User: What chemical problem does this site on an Imm59 family immunity protein from Lactococcus sp. pose for a nanobody?

Target: MKIKELREYVEDNNPYNELFSILSSSSLTSDQLRLDYKNNQYSVYMTSEKATAEGVQYFDEEPQAVDNFRVRWEAGLRAVKRRQV

Starting nanobody: QVQLVESGGGLVQAGGSLRLSCAASGRTFSDYSFGWFRQAPGKEREFVAAISRSEDFTYYADSVKGRFTISRDNAKNTVYLQMNSLKPEDTAVYYCAAREKKFYSSIPEKYAYWGQGTQVTVSS

Modelled complex:
Amino acid sequence: MKIKELREYVEDNNPYNELFSILSSSSLTSDQLRLDYKNNQYSVYMTSEKATAEGVQYFDEEPQAVDNFRVRWEAGLRAVKRRQV
Amino acid sequence: QVQLVESGGGLVQAGGSLRLSCAASGRTFSDYSFGWFRQAPGKEREFVAAISRSEDFTYYADSVKGRFTISRDNAKNTVYLQMNSLKPEDTAVYYCAAREKKFYSSIPEKYAYWGQGTQVTVSS
């Protein structure tokens, strides 16, 4: 799965309209799953309710970062579903 | 357009196994990703499992993960749902759905084609 395909996948799998960023120049927002690229390294992380990066994982290669984002996205969908009434 | 027919439903005791089949006809099977959904009486239709067009990606609802396995056989134009360790809570009508996209969705509205469903009943 490539970055473009990941964006399409996330857009087609966002029933709760959760915020995300995939290689975007946007500012950090609260409770957002992010995939960034800086200093020759990918990072995947969730922002806090205060819009700070927490639990950042780093990857040297795109496929590993993309797969990490996808797995975390899917886990997040399950967590949101469990909170619904 | 594609037509979908589910089969393999029935009555089974708790702890038992069933394999559902979804036979696809009409347009090219290999262009579709597939999902299984289920609906119990008085409940909304819920996502069960999905498989991508290439079969490299699968996704499962928490309630079935580790017990159910989705697969596809492009030579037979068929999608399968292997259901193991069945529980009474798995009792529902199971629907196969198809979309002409590389990747699946857990959202029912993203699927254009639906089967008529097959009843699965799990007795305690």
């Amino acid at each position: 799965m490539k970055i473009k395909e990941l964006r399409e996948y996330v857009e087609d799998n966002n029933p709760y309209n959760e915020l995300f960023s995939i290689l975007s120049s946007s500012s950090l927002t609260s409770d957002q799953l992010r995939l960034d690229y800086k200093n020759n390294q990918y990072s995947v992380y969730m922002t806090s309710e205060k819009a700070t990066a927490e639990g950042v994982q780093y990857f040297d290669e795109e496929p590993q970062a993309v797969d990490n984002f996808r797995v975390r996205w899917e886990a997040g969908l399950r967590a949101v579903k469990r909170r619904q009434v | 357009q594609v037509q979908l027919v589910e089969s393999g439903g029935g009555l089974v005791q708790a702890g038992g196994s069933l394999r559902l089949s979804c036979a696809a006809s009409g347009r090219t099977f290999s262009d579709y990703s597939f999902g299984w959904f289920r609906q119990a009486p008085g409940k909304e239709r819920e996502f069960v499992a999905a498989i991508s067009r290439s079969e490299d990606f699968t996704y499962y609802a928490d309630s079935v993960k580790g017990r159910f396995t989705i697969s596809r056989d492009n030579a037979k134009n068929t999608v399968y749902l292997q259901m193991n360790s069945l529980k009474p809570e798995d009792t529902a009508v199971y629907y196969c759905a198809a979309r002409e996209k590389k990747f699946y969705s857990s959202i029912p509205e993203k699927y254009a084609y639906w089967g008529q469903g097959t009843q699965v009943t799990v007795s305690s």

Expert: The binder must fit a patchwork of acidic, basic and uncharged groups on helices and loops. Its CDR3 meets the target's Met1, Glu5, Tyr9 and the stretch from Asp12 to Pro15, while CDR2 and nearby framework face Arg70, Glu74, Arg78 and Arg82. Numbering is sequential along each chain, not by an antibody scheme. All structures and binding outcomes here are computed, with none measured experimentally.

User: The binder's CDR3 residue Phe103 rests against the target's Met1, Glu5 and Tyr9. Before I order F103L, does it hurt binding?

Expert: Yes, predicted binding suffers badly, and the mutant has no reliable pose. Leucine is still hydrophobic, but probably replaces the broad, flat ring poorly.

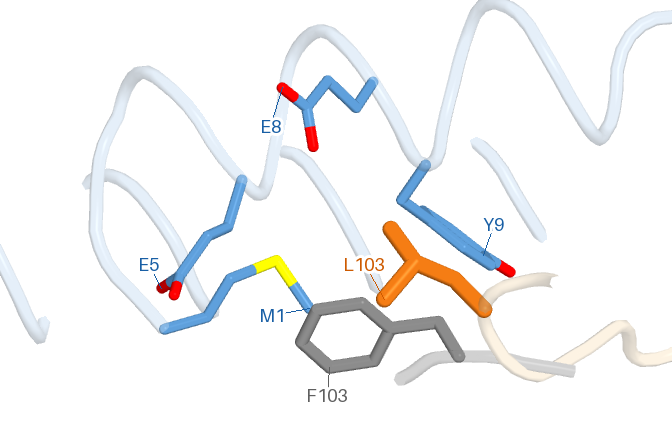
F103L beside the target's Met1, Glu5, Glu8 and Tyr9, with the old side chain gray, the new one orange and target residues blue. In every panel, a dashed line is a polar contact in that particular model; the description keeps to bonds found in a majority of the models.

User: Binder Ser105, in CDR3, hydrogen-bonds to the backbone of target Asp12. Does S105K increase binding, decrease it or leave it unchanged?

Expert: Predicted binding decreases sharply, with no trustworthy placement. Lysine probably cannot reproduce the small hydroxyl's close approach to the backbone.

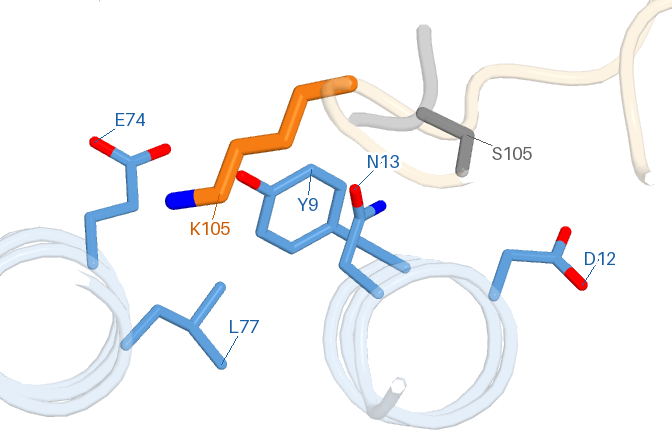
S105K laid onto the earlier pose, near target Tyr9, Asp12, Asn13, Glu74 and Leu77.

User: In CDR2, binder Phe57 lies against target Arg70. Does F57D make the nanobody less sticky?

Expert: No, it is predicted to be stickier, and this becomes the working design. Asp57 forms a salt bridge with Arg70, suggesting that an opposite charge suits this arginine better than a ring. Elsewhere, binder Tyr104 gains hydrogen bonds to target Tyr9 and Arg70, and binder Ile107 reaches target Asn14, while binder Lys102 loses its packing against target Glu5.

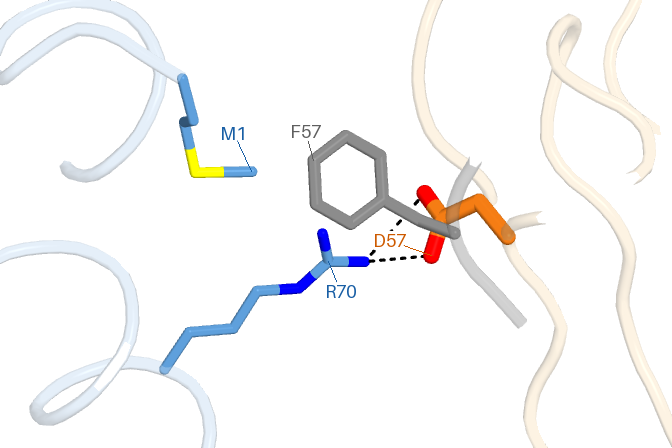
F57D with target Met1 and Arg70.

User: Binder Tyr104, in CDR3, touches target Tyr9 and hydrogen-bonds to Tyr9, Arg70 and Glu74, while its backbone bonds to Asn13. Would Y104D harm binding?

Expert: Yes, the predicted loss is large, and no dependable pose emerges. Aspartate removes the ring and may bring negative charge too near Glu74.

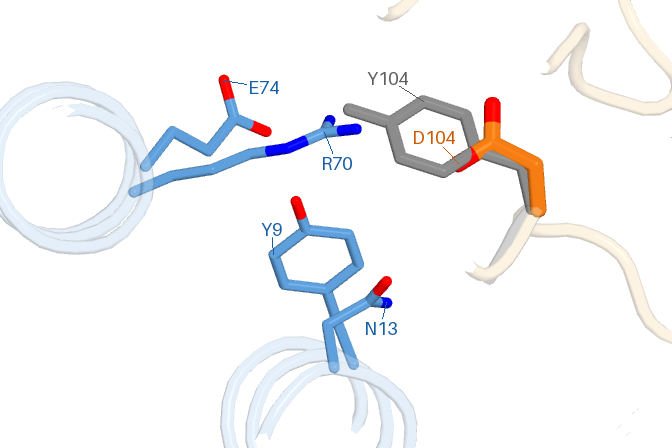
Y104D laid onto the earlier pose, with target Tyr9, Asn13, Arg70 and Glu74.

User: How would you classify F103Y, at the binder ring that contacts target Met1, Glu5 and Tyr9?

Expert: Predicted binding is essentially unchanged, so the working design keeps Phe103. Tyrosine still lies against Met1 and Glu5 and adds a hydrogen bond to Glu5, but loses the Tyr9 contact. These effects may cancel.

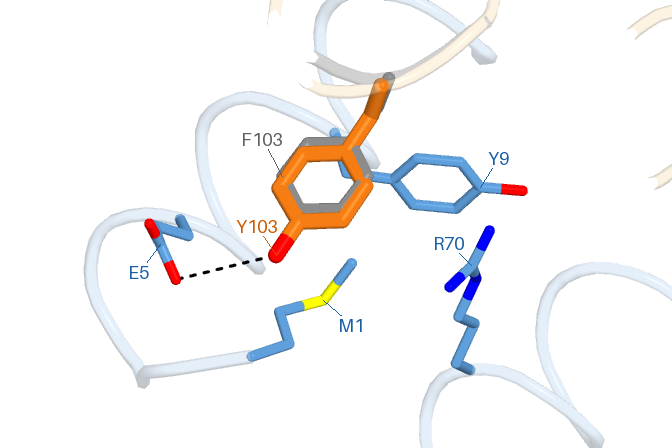
F103Y with target Met1, Glu5, Tyr9 and Arg70.

User: Y104F removes the binder hydroxyl that sits among target Tyr9, Arg70 and Glu74. Does the grip weaken?

Expert: No, the modelled grip strengthens, and Y104F joins F57D in the working design. Phe104 keeps the packing on Tyr9 and the backbone bond to Asn13, but has no side-chain hydrogen bonds. Perhaps those bonds did not repay the cost of stripping water from the hydroxyl. Given the aspartate result, the ring seems to be what matters.

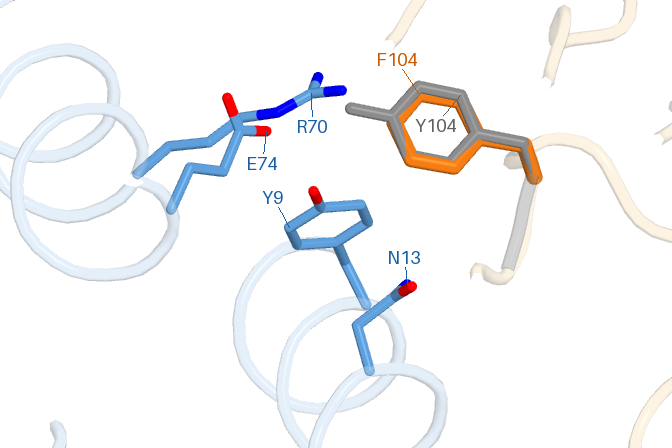
Y104F with target Tyr9, Asn13, Arg70 and Glu74.

User: Binder Ile107, in CDR3, sits against the target loop of Asn13, Asn14 and Pro15. Is I107Y damaging?

Expert: Yes, predicted binding suffers heavily, and the mutant cannot be placed with confidence. A large, rigid ring may not fit against this loop.

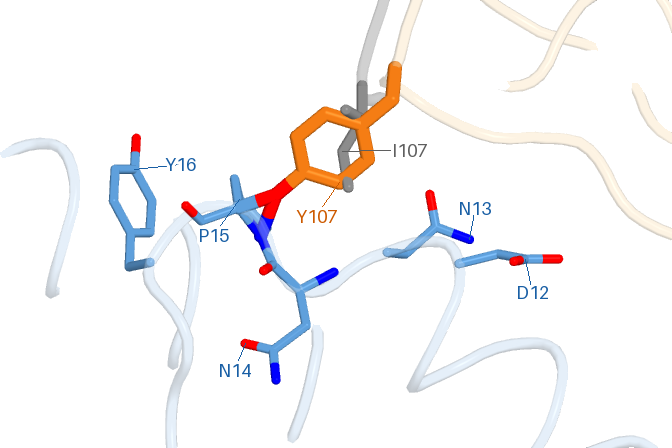
I107Y with target Asp12, Asn13, Asn14, Pro15 and Tyr16.

User: Binder Asp57 pairs with target Arg70. Which way does D57Y move binding?

Expert: Predicted binding decreases, so Asp57 stays. Tyrosine contacts Arg70 and Met1 and hydrogen-bonds to the Met1 backbone. Binder Lys102 regains its packing on target Glu5, while binder Ile107 loses target Asn14. The added contacts apparently cannot replace the salt bridge, consistent with phenylalanine also trailing aspartate here.

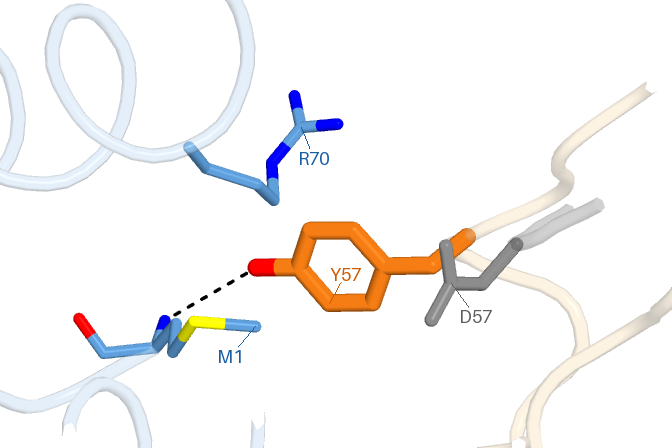
D57Y with target Met1 and Arg70.

User: With I107R, replacing the binder isoleucine on target Asn13, Asn14 and Pro15, is the nanobody less sticky?

Expert: Yes, much less in the prediction, which finds no convincing pose. Although the target has acidic residues nearby, arginine may, like tyrosine, be too large.

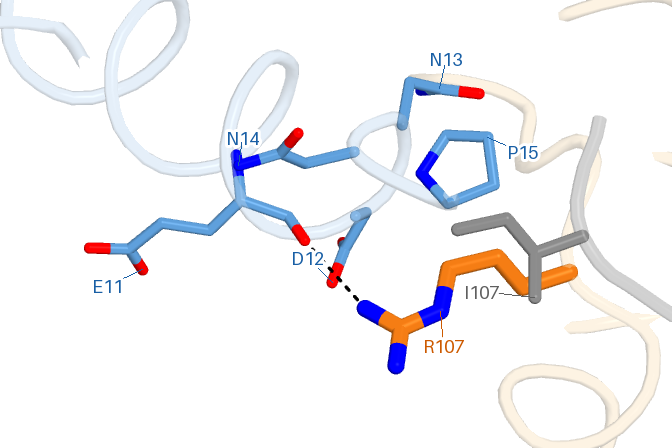
I107R with target Glu11, Asp12, Asn13, Asn14 and Pro15.

User: Does I107Q, at that same contact with the target's Asn13 to Pro15 loop, hurt binding?

Expert: No, it is predicted to be about neutral, and the working design retains Ile107. Glutamine lies against Asn14 and Pro15 and hydrogen-bonds to the backbones of Asn13 and Asn14. This position therefore seems to accept either polar or hydrophobic side chains of moderate size.

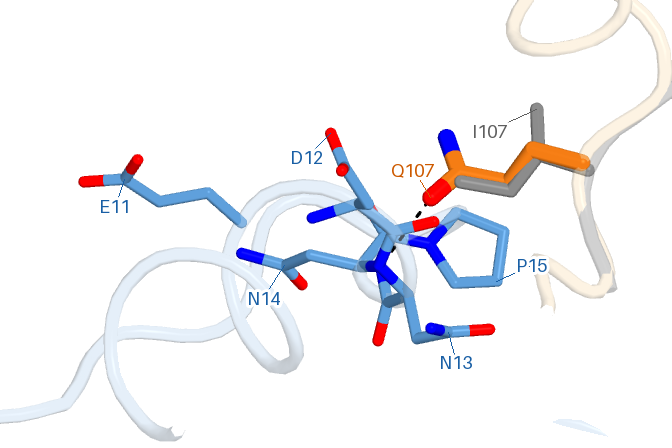
I107Q with target Glu11, Asp12, Asn13, Asn14 and Pro15.

User: Classify F103I, which replaces the binder ring covering target Met1, Glu5 and Tyr9.

Expert: It gives a large predicted decrease and no reliable pose. As with leucine, a branched aliphatic group seems a poor substitute for an aromatic face.

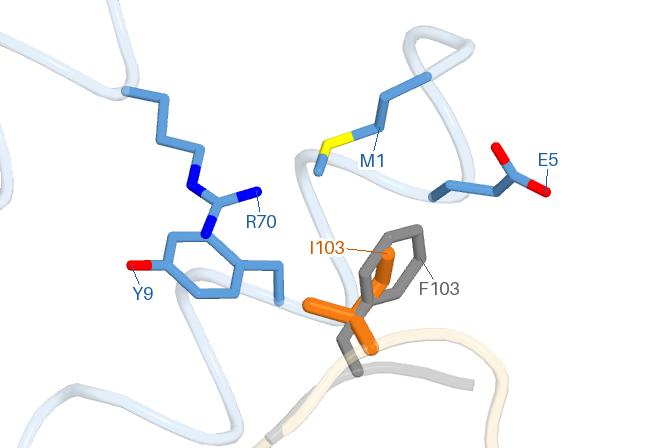
F103I with target Met1, Glu5, Tyr9 and Arg70.

User: Binder Ser105 bonds to the backbone of target Asp12. Does S105I loosen the nanobody's hold?

Expert: Yes, the computed hold is far weaker, and the placement is uncertain. Isoleucine cannot make that side-chain hydrogen bond and probably crowds the loop.

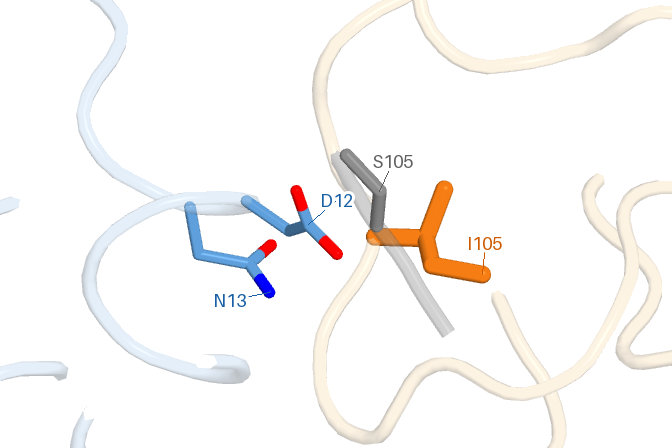
S105I laid onto the earlier pose, with target Asp12 and Asn13.

User: Next door in CDR3, binder Ser106 hydrogen-bonds to target Asn13 through both backbone and side chain. Would S106I cost binding?

Expert: No, it helps greatly in the prediction, so S106I enters the working design. Ile106 keeps the backbone bond to Asn13 and now nestles against target Pro15. Covering proline's nonpolar ring probably outweighs losing the hydroxyl's bond, as well as a salt bridge between binder Lys101 and target Glu8.

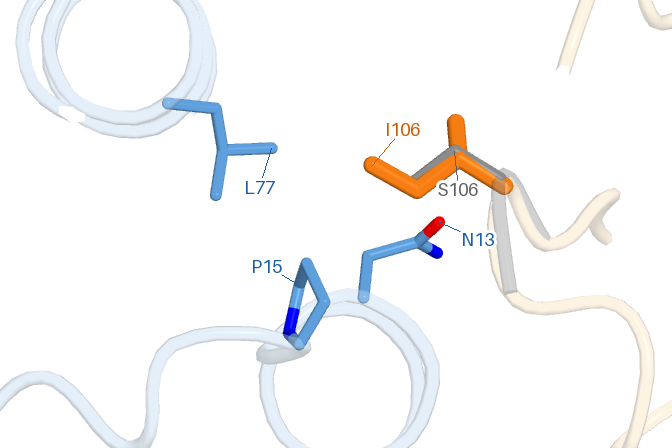
S106I with target Asn13, Pro15 and Leu77.

User: What is the effect of S105D, at the binder serine that bonds to the backbone of target Asp12?

Expert: Predicted binding falls steeply, without a credible pose. Aspartate cannot donate a hydrogen bond and may be repelled by Asp12. Positive, hydrophobic and negative replacements all fare badly, suggesting a need for serine's small hydroxyl.

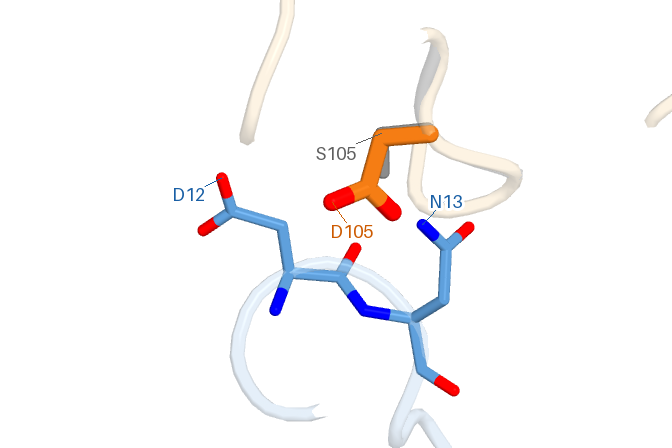
S105D laid onto the earlier pose, with target Asp12 and Asn13.

User: Binder Tyr59, in CDR2, lies along target Glu74 and Arg78 and hydrogen-bonds to Arg78. Is Y59H less sticky?

Expert: Yes, it is predicted to be less sticky, so Tyr59 stays. Histidine touches only Glu74, and the backbone of binder Tyr60 also loses its bond to Arg78. New packing by binder Arg99 on target Asp12 and binder Lys102 on target Glu5 apparently does not compensate. The shorter side chain probably cannot hold Arg78 in place.

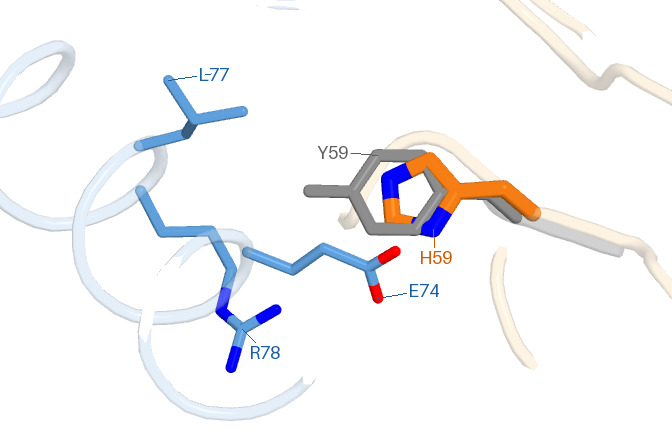
Y59H with target Glu74, Leu77 and Arg78.

User: Binder Phe103 still contacts target Met1, Glu5 and Tyr9. Does F103L hurt in the present working design?

Expert: Yes, predicted binding suffers, though less severely than in the starting design, and Phe103 stays. This time leucine has a modelled position, touching Met1 and Tyr9 but missing Glu5. The mutations carried forward may together steady the complex enough to withstand the smaller side chain.

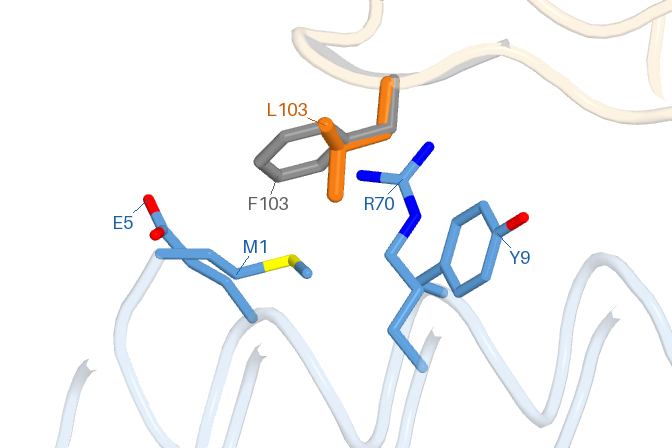
F103L with target Met1, Glu5, Tyr9 and Arg70.

User: Which design comes out best overall, and what does this target want from a binder?

Expert: The best carries F57D, Y104F and S106I. It has a confidently modelled interface and is predicted to bind far better than the start.

Final nanobody: QVQLVESGGGLVQAGGSLRLSCAASGRTFSDYSFGWFRQAPGKEREFVAAISRSEDDTYYADSVKGRFTISRDNAKNTVYLQMNSLKPEDTAVYYCAAREKKFFSIIPEKYAYWGQGTQVTVSS

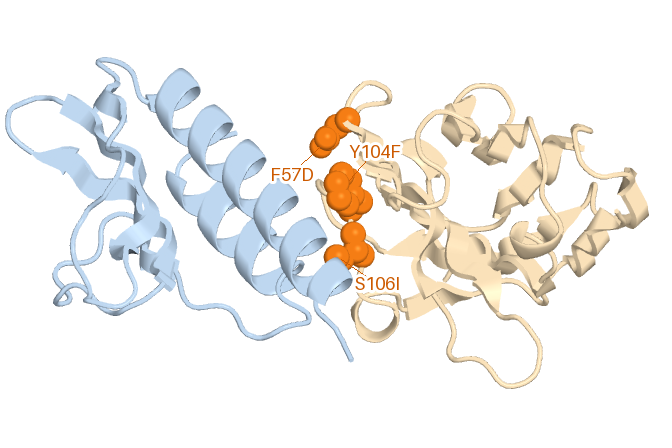
The whole final complex, with the target pale blue, the binder pale orange and side chains that differ from the start as orange spheres.

The predictions favor a CDR3 with aromatic rings at 103 and 104 against target Tyr9 and its surroundings. Phenylalanine or tyrosine serves at 103, while phenylalanine is preferred at 104. They favor serine at 105 for the target's Asp12 backbone, hydrophobic isoleucine at 106 against Pro15, and a medium-sized, uncharged residue at 107, either isoleucine or glutamine.

In CDR2, they favor aspartate at 57 opposite target Arg70 and tyrosine at 59 along Glu74 and Arg78. Salt bridges also link binder Asp62 to target Arg78 and Arg82, binder Arg99 and Lys110 to target Asp12, and binder Lys102 to target Glu5, though no mutant tests their importance.

The predictions argue against rings at 57, histidine at 59, aliphatic side chains at 103, aspartate at 104, bulk or charge at 105, and large side chains at 107.